# Shaping a helical minibinder against a YceI-like protein

Our target is a lipid/polyisoprenoid-binding YceI-like domain-containing protein from Bacteroidota: MTTFNIQTESSTVNWTGKKVLGLHTGTIQIKNGFLSFENDEIIDGEIHIDMTSIVITDISDKSIYKEFFDHLNHDDFFSVDQFKTASLKINNGRKENMHYIISGDLTIKNITQPIHFTATVEIFSDFLHALGEIKIDRTLYNIRYGSGKFIPNLGDKLIYDEFVLQFKLVGQR

We start from this 71-residue minibinder: QLTYEEMEALFKILREKLEEYHAMSPEEQAEKRALYDALVDADFALMLRYNRQVTADMEAEEEGGEGASSQ

Predicted starting complex, target first:
């Protein structure tokens, strides 16, 4: 069993959220995490996300930034004051060449849901680089603001239920 | 446009440079941190290009198979 600890200062997570008339992008920081391998397969892992670290990268107007930032942190969205950490428990990852097919349990706002995604993993010396994309349906975590599933007649105020995380992780054993 | 063979050659070069950096003293690493950051960025960019090519090839293979089986 080989365990790589996530080097948070060298790792990035970018998020993208869409609405009918555009999108927004930003970053969020990893608090800590690890991935454990046995026989070239992922057998265990945990990734803890600092929900208080949300940054919006595509809004330069300070007033508009603050309005959207406050919205993301609000109780009808991420409720960051109450739920400061999101967590991914990785249950397993099967290797196909450089790709891993990963199954895990994602917890946001104290609600846990299964997720499945792929990652490309490169291991060299004592280091690991992992690259991937995760699509998350926010409504599964009771984040229903602007959702067409739960609010009728939103028109151009509709916010897509799916948001996308793109991750670049550096790990060290 | 890079071939898989060309991408594999570039991965080898980037890995060698990253391993050279990790073998440096802490003083040299601090001095060359900007080079390290660029190598890491380049490696992830190559991984992303590789992923996109693999995904595109898989989708073309699936569409070709589905098209051949359409009634």
């Amino acid at each position: 069993m080989t365990t790589f600890n996530i080097q948070t200062e060298s790792s990035t997570v970018n998020w993208t959220g869409k609405k009918v008339l555009g999108l927004h992008t930003g970053t969020i920081q990893i608090k800590n995490g690890f991935l454990s391998f046995e026989n070239d397969e992922i057998i265990d892992g945990e990734i803890h996300i600092d929900m208080t670290s949300i940054v919006i990268t595509d809004i330069s107007d300070k007033s508009i930034y603050k309005e959207f930032f406050d919205h993301l942190n609000h109780d009808d969205f991420f409720s960051v004051d109450q739920f400061k950490t999101a967590s991914l428990k990785i249950n397993n990852g099967r290797k196909e060449n450089m790709h891993y097919i990963i199954s895990g349990d994602l917890t946001i706002k104290n609600i846990t849901q299964p997720i499945h995604f792929t990652a490309t993993v490169e291991i060299f010396s004592d280091f690991l680089h992992a690259l991937g994309e995760i699509k998350i349906d926010r409504t599964l975590y009771n984040i229903r603001y602007g959702s067409g599933k739960f609010i009728p007649n939103l028109g151009d105020k509709l916010i897509y239920d799916e948001f996308v995380l793109q991750f670049k992780l550096v790990g060290q054993r | 446009q890079l071939t898989y063979e060309e991408m594999e050659a570039l991965f080898k070069i980037l890995r060698e440079k990253l391993e050279e950096y990790h073998a440096m003293s802490p003083e040299e690493q601090a001095e060359k941190r900007a080079l390290y950051d660029a190598l890491v960025d380049a490696d992830f960019a190559l991984m992303l290009r590789y992923n996109r090519q693999v995904t595109a090839d898989m989708e073309a293979e699936e569409e070709g198979g589905e098209g051949a089986s359409s009634q």

The site lies mostly on the target's strands, where hydrophobic F124, F127, L131 and V170 mix with polar T118, T120, E122 and H129, and a loop contributes M98. The binder meets this surface with two helices.

All the structures and binding effects we discuss are inferred by computation, not observed. Each variant edits the working design, meaning the best binder so far.

## 1. R33E

We begin on helix 2, where R33 grazes target E9 and S10. Reversing its charge is predicted to destabilize the complex. No reliable pose emerges, so repulsion from target E9 is only a plausible explanation.

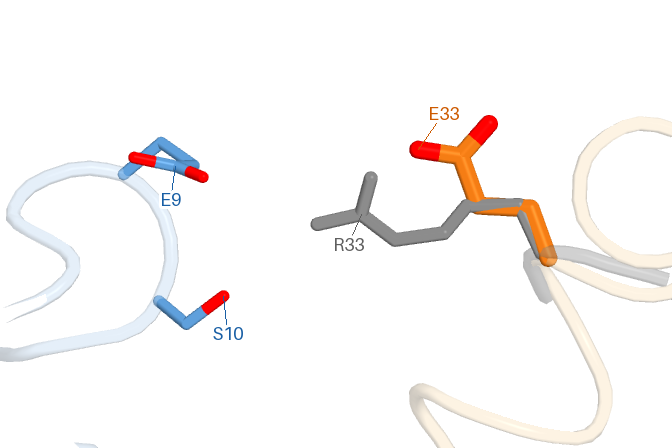
R33E overlaid on the earlier pose near target E9 and S10, with the old side chain gray, the new one orange and target residues blue. Throughout, dashed lines are the polar contacts of just the one model drawn; some don't hold up in repeat predictions, and the text doesn't count them.

## 2. F11I+L48K

F11, on helix 1, brushes target E122, while L48, on helix 2, rests against target L131. Predicted affinity is essentially unchanged, so we keep the starting design. I11 meets target M98 and E122, and K48 still reaches L131, probably through its hydrocarbon stem. Binder R15 loses its salt bridge to target E122, which may offset the gains.

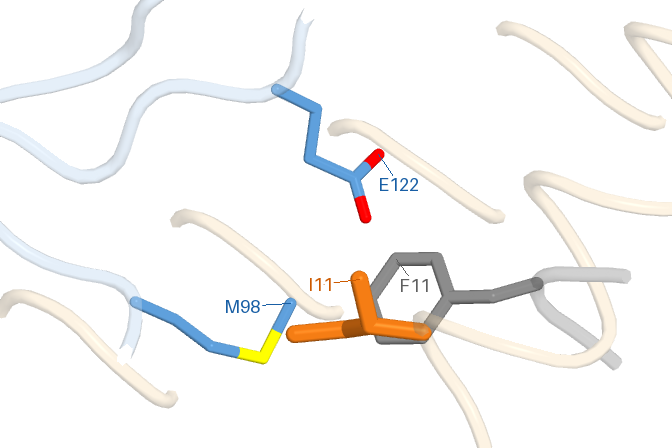
F11I beside target M98 and E122.

## 3. H22N+D43P

On helix 1, H22 leans on target F127. On helix 2, D43 hydrogen-bonds to target H129 and sits near the like-charged E122. The modelled interface deteriorates sharply, leaving no dependable pose. Proline may distort the helix, though losing the ring at position 22 could also matter.

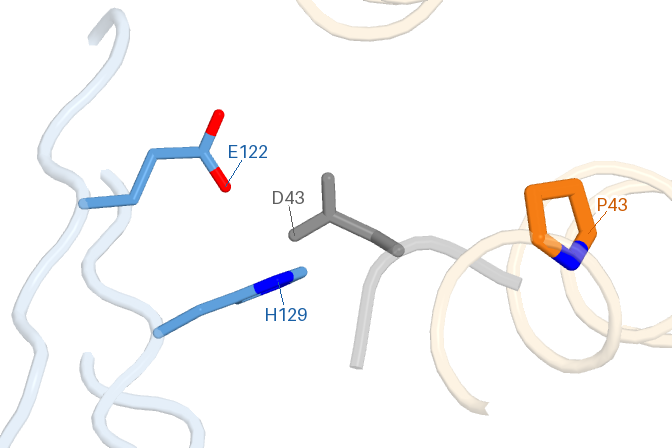
D43P overlaid on the earlier pose, with target E122 and H129.

## 4. F44E+V54Y

Now consider F44, which spreads from helix 2 across target H129, L131, K168, L169 and V170. Farther along, V54 just reaches target H99. With both edited, predicted affinity decreases, and the binder's placement is uncertain. A carboxylate probably suits this largely nonpolar patch poorly, but the tyrosine may share the blame.

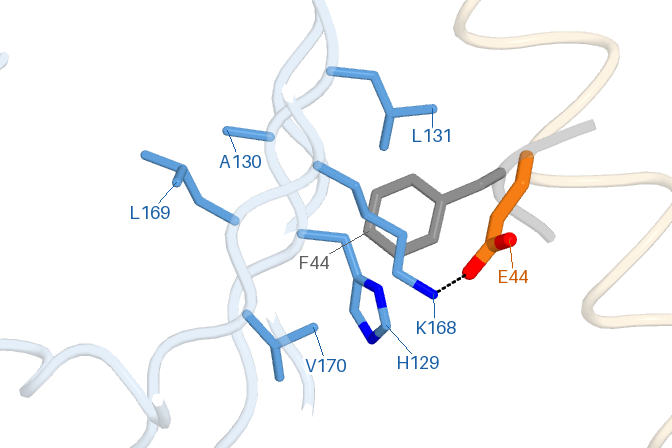
F44E among target H129, L131, K168, L169 and V170.

## 5. R15Y+M47N

R15 forms a salt bridge from helix 1 to target E122, and M47, on helix 2, nestles among target T120, E122, H129 and L131. This pair is predicted to destabilize the complex severely. We have no trustworthy pose, but giving up both a charge pair and a long nonpolar side chain is a likely cause.

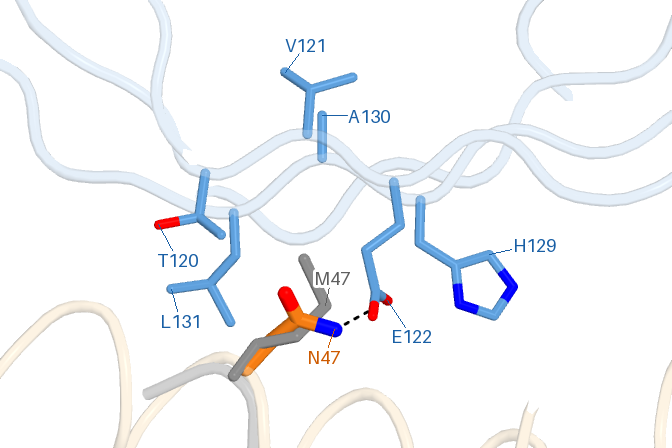
M47N with target T120, E122, H129 and L131.

## 6. H22W+F44V

Here we enlarge the ring touching target F127 and remove the one covering target L131 and V170. Predicted affinity decreases steeply, and no clear pose remains. Valine may be too short to cover its patch, and tryptophan may crowd its neighbours.

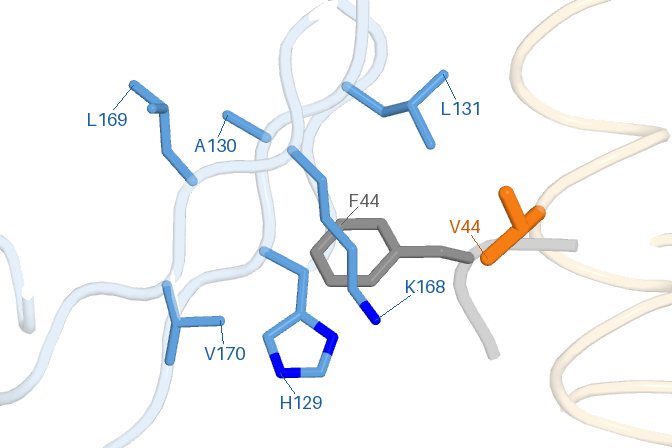
F44V facing target H129, L131 and V170.

## 7. M47T

What happens if we edit only the methionine lying between target T120, E122, H129 and L131? The modelled interface deteriorates. The new contacts are uncertain, but short, branched threonine probably lacks methionine's reach, and it is generally less comfortable in a helix.

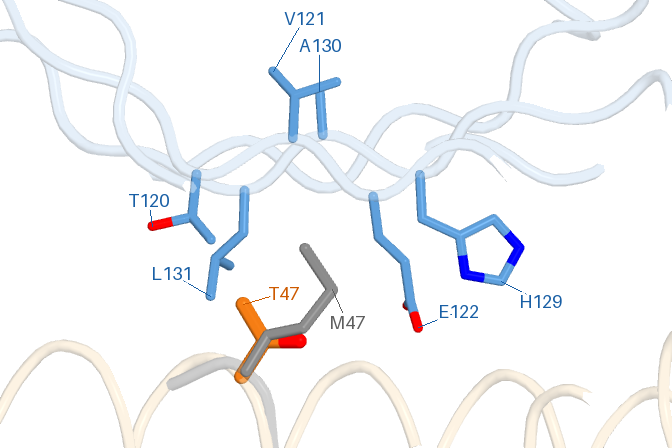
M47T overlaid on the earlier pose, with target T120, E122, H129 and L131.

## 8. T55I+A68E

T55 and A68 lie in the later part of helix 2, and neither touches the target consistently. Predicted affinity increases, and both edits enter the working design.

The new residues make no lasting contact either. Elsewhere, binder E19 meets target S125 and binder V54 meets target M98, while binder V40 leaves target H129. These contacts don't clearly explain the gain, and we cannot credit either edit alone.

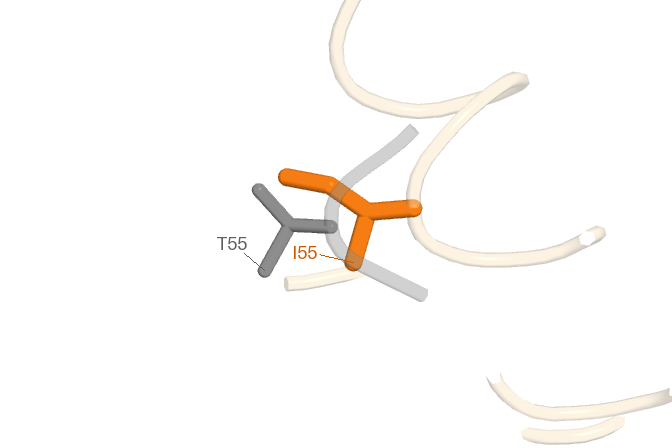
T55I, with no target residue close enough to draw.

## 9. E19S+H22E

Back on helix 1, E19 now touches target S125, and H22 lies against target F127. Editing both is predicted to destabilize the complex greatly, with no settled pose. Glutamate may be a poor partner for the aromatic ring, and serine may fall short of the target loop.

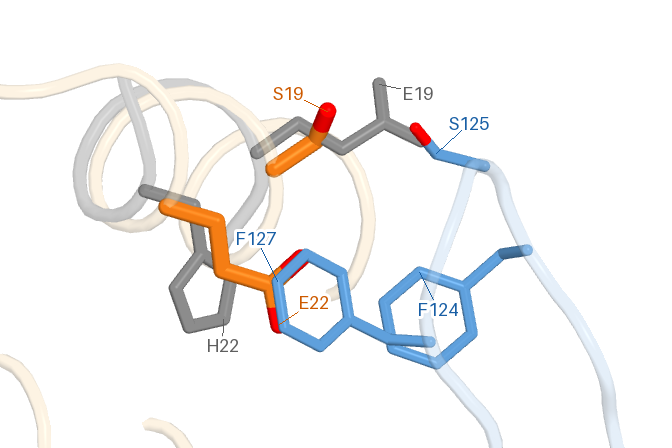
E19S+H22E overlaid on the earlier pose, with target F124, S125 and F127.

## 10. R33K+S70G

R33 now hydrogen-bonds to the backbone of target E9, while S70, near the binder's end, has no regular partner. We see a large decrease in predicted affinity, and the pose is unresolved. Lysine keeps the charge, so arginine's hydrogen-bonding geometry may matter, although glycine could also loosen the helix end.

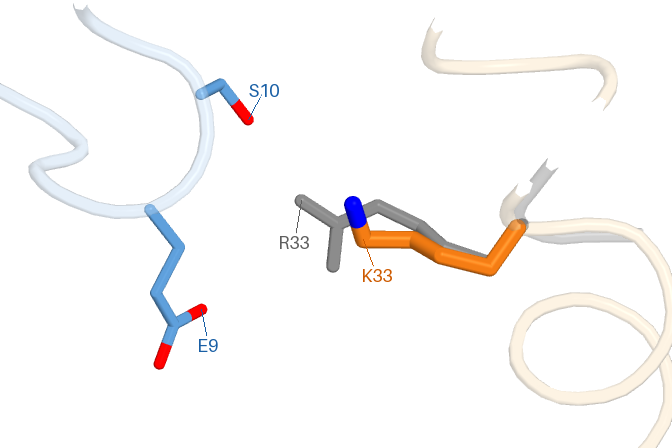
R33K near target E9 and S10.

## 11. F44V

This time we edit only the ring spanning target H129, L131, K168, L169 and V170. The modelled interface deteriorates drastically, and the binder cannot be placed reliably. Valine is hydrophobic too, so the patch seems to need phenylalanine's size and flat shape as well.

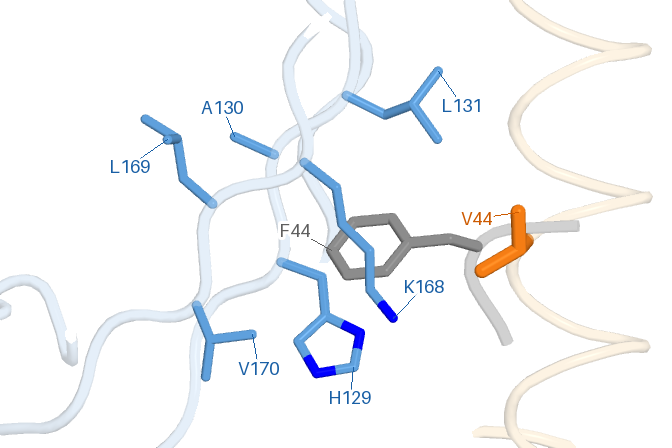
F44V with target H129, L131, K168, L169 and V170.

## 12. E19F+F44W

Suppose we enlarge that ring over target L131, and also put phenylalanine where E19 touches target S125. Predicted affinity decreases sharply. Tryptophan may not fit the patch, but without a credible pose we cannot separate that from the effect of E19F.

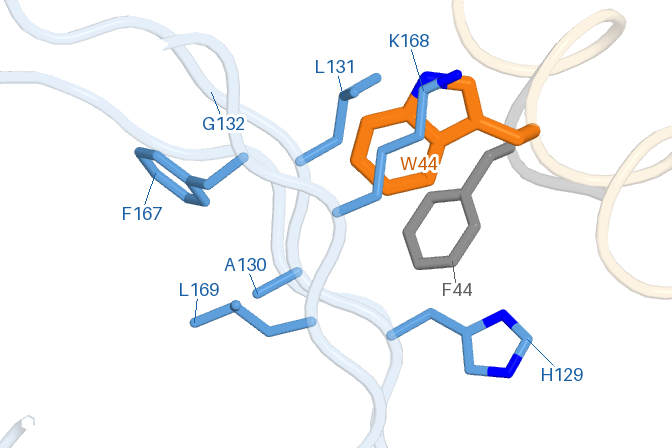
F44W overlaid on the earlier pose, with target H129, L131, F167 and K168.

## 13. Y36F+D43S

On helix 2, Y36 hydrogen-bonds to target S10, and D43 still bonds to target H129 beside the negative E122. These edits are predicted to stabilize the complex, and we carry both forward.

Neither new residue holds a steady contact. The pose shifts, bringing binder E8 and F11 onto target M98, and F11 onto target E122, while binder E19 leaves target S125. Relieving the repulsion between two carboxylates plausibly outweighs the lost hydrogen bonds.

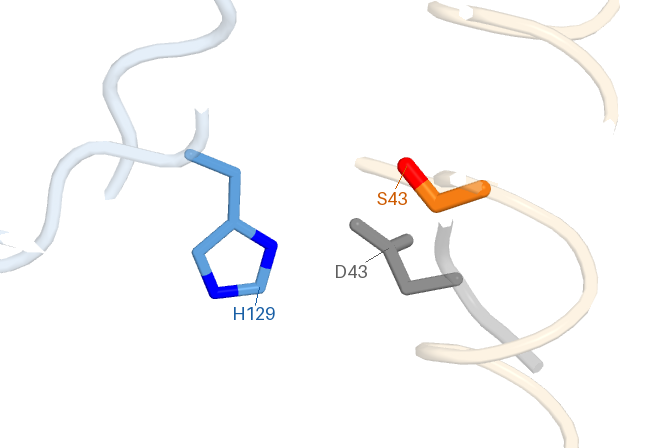
D43S beside target H129.

## 14. F36Y

F36 has no consistent partner on the target, and we now give it back its hydroxyl. The modelled interface improves, so Y36 returns to the working design. It still makes no stable contact, leaving the gain unexplained. We now differ from variant 8 by D43S alone, however, so that edit earns the credit for the net advance.

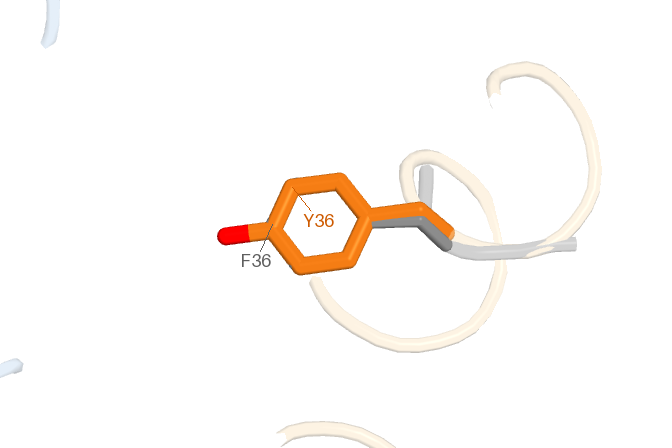
F36Y, with no target residue near enough to show.

## 15. E19P+F44Y

In the current pose, E19 rests on target F124, and F44 covers target H129, L131, K168 and V170. The pair is predicted to destabilize the complex heavily, and no convincing pose appears. Proline may disrupt helix 1, and tyrosine may bury a hydroxyl without a partner.

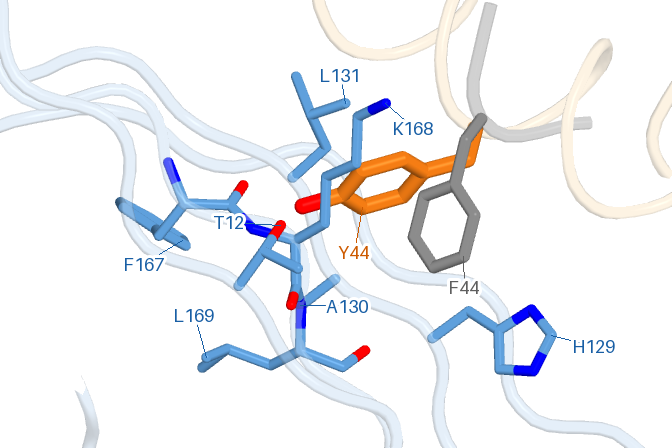
F44Y overlaid on the earlier pose, with target T12, H129, L131 and K168.

## 16. E8L+V54Q

E8, on helix 1, lies against target M98, while V54 sits on target H99 and T118. Predicted affinity decreases by a wide margin. L8 loses steady contact, and Q54 only skims target H99. Binder S43 and N51 gain hydrogen bonds to target H129 and T120, respectively, but these apparently cannot repay the lost packing.

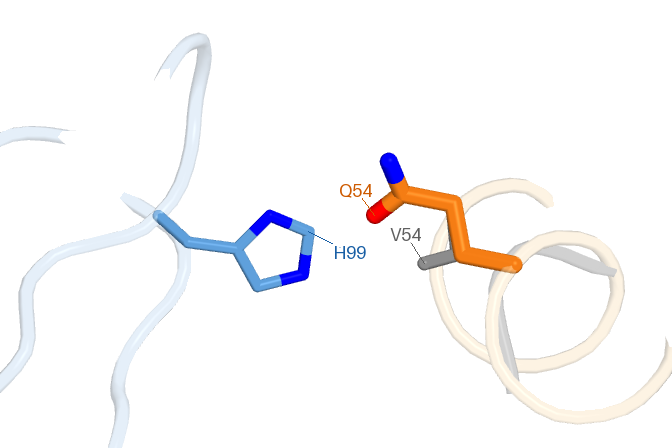
V54Q near target H99, with the old binder overlaid on the new pose.

## 17. V54Y

Here a single edit replaces the valine on target H99 and T118 with a large ring. The modelled interface deteriorates. Y54 keeps both contacts and adds a hydrogen bond to target E96, yet binder M58 loses target I101 and T118. The extra bulk probably keeps this neighbour, one helical turn away, off the surface.

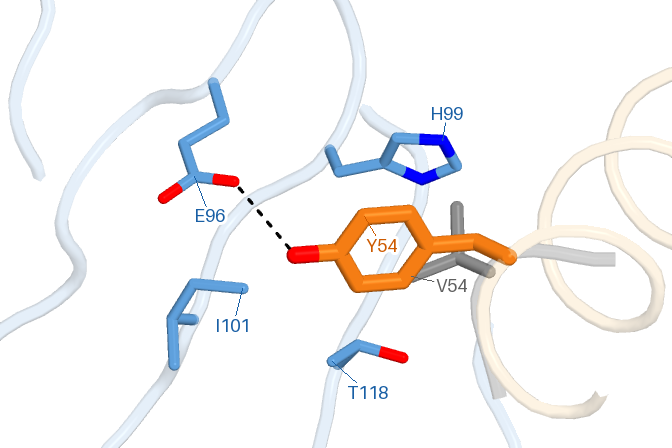
V54Y with target E96, H99, I101 and T118.

## 18. E8L+Y50H

E8 and Y50 touch target M98 from different helices, and Y50 also meets target T120. Predicted affinity decreases greatly, with no well-defined pose. Packing around target M98 may be weakened, though neither edit is tested alone.

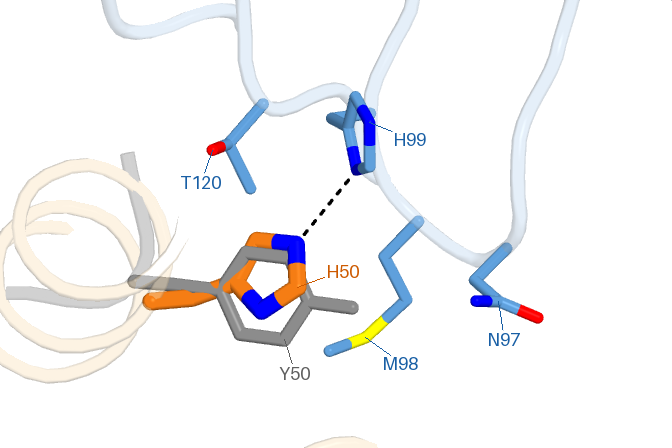
Y50H with target N97, M98, H99 and T120.

## What this target wants

Our best design is variant 14, carrying D43S+T55I+A68E, with a confidently modelled interface and a large predicted improvement over the start: QLTYEEMEALFKILREKLEEYHAMSPEEQAEKRALYDALVDASFALMLRYNRQVIADMEAEEEGGEGESSQ

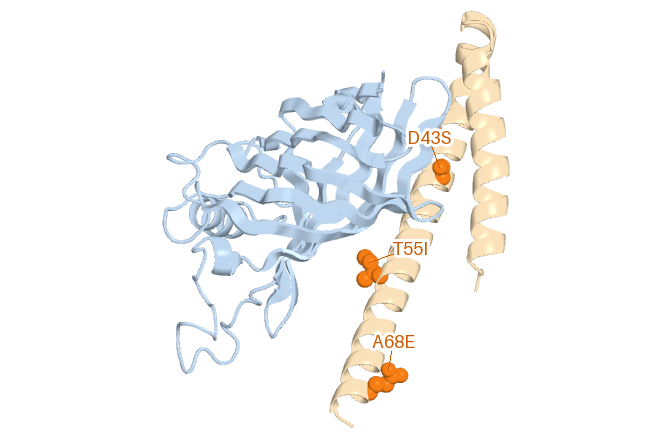
The final complex, with the target pale blue, the binder pale orange and side chains that differ from the start as orange spheres.

The predictions favor a hydrophobic centre on helix 2: phenylalanine at 44 over target H129, L131, K168 and V170, and long, flexible methionine at 47 across target T120, E122 and L131. At binder position 43, they prefer small, neutral serine to aspartate, probably because target E122 is negative. Compact valine at 54 appears to leave room for binder M58 to reach target I101 and T118.

Around that centre, the evidence comes mostly from paired edits or modelled contacts alone. Binder L18, E19 and H22 cover target F124, with H22 also reaching F127, while binder E8, F11 and Y50 gather around target M98. Binder N51 hydrogen-bonds to target T118, and binder R15, R52 and E59 form salt bridges with target E122, E133 and K135, respectively.

The predictions argue against shortening the side chains at binder positions 44 or 47, adding a bulky ring at 54, replacing arginine at 33 and, probably, putting proline within either helix. They also suggest that an extra hydrogen bond is a poor trade here when it costs packing.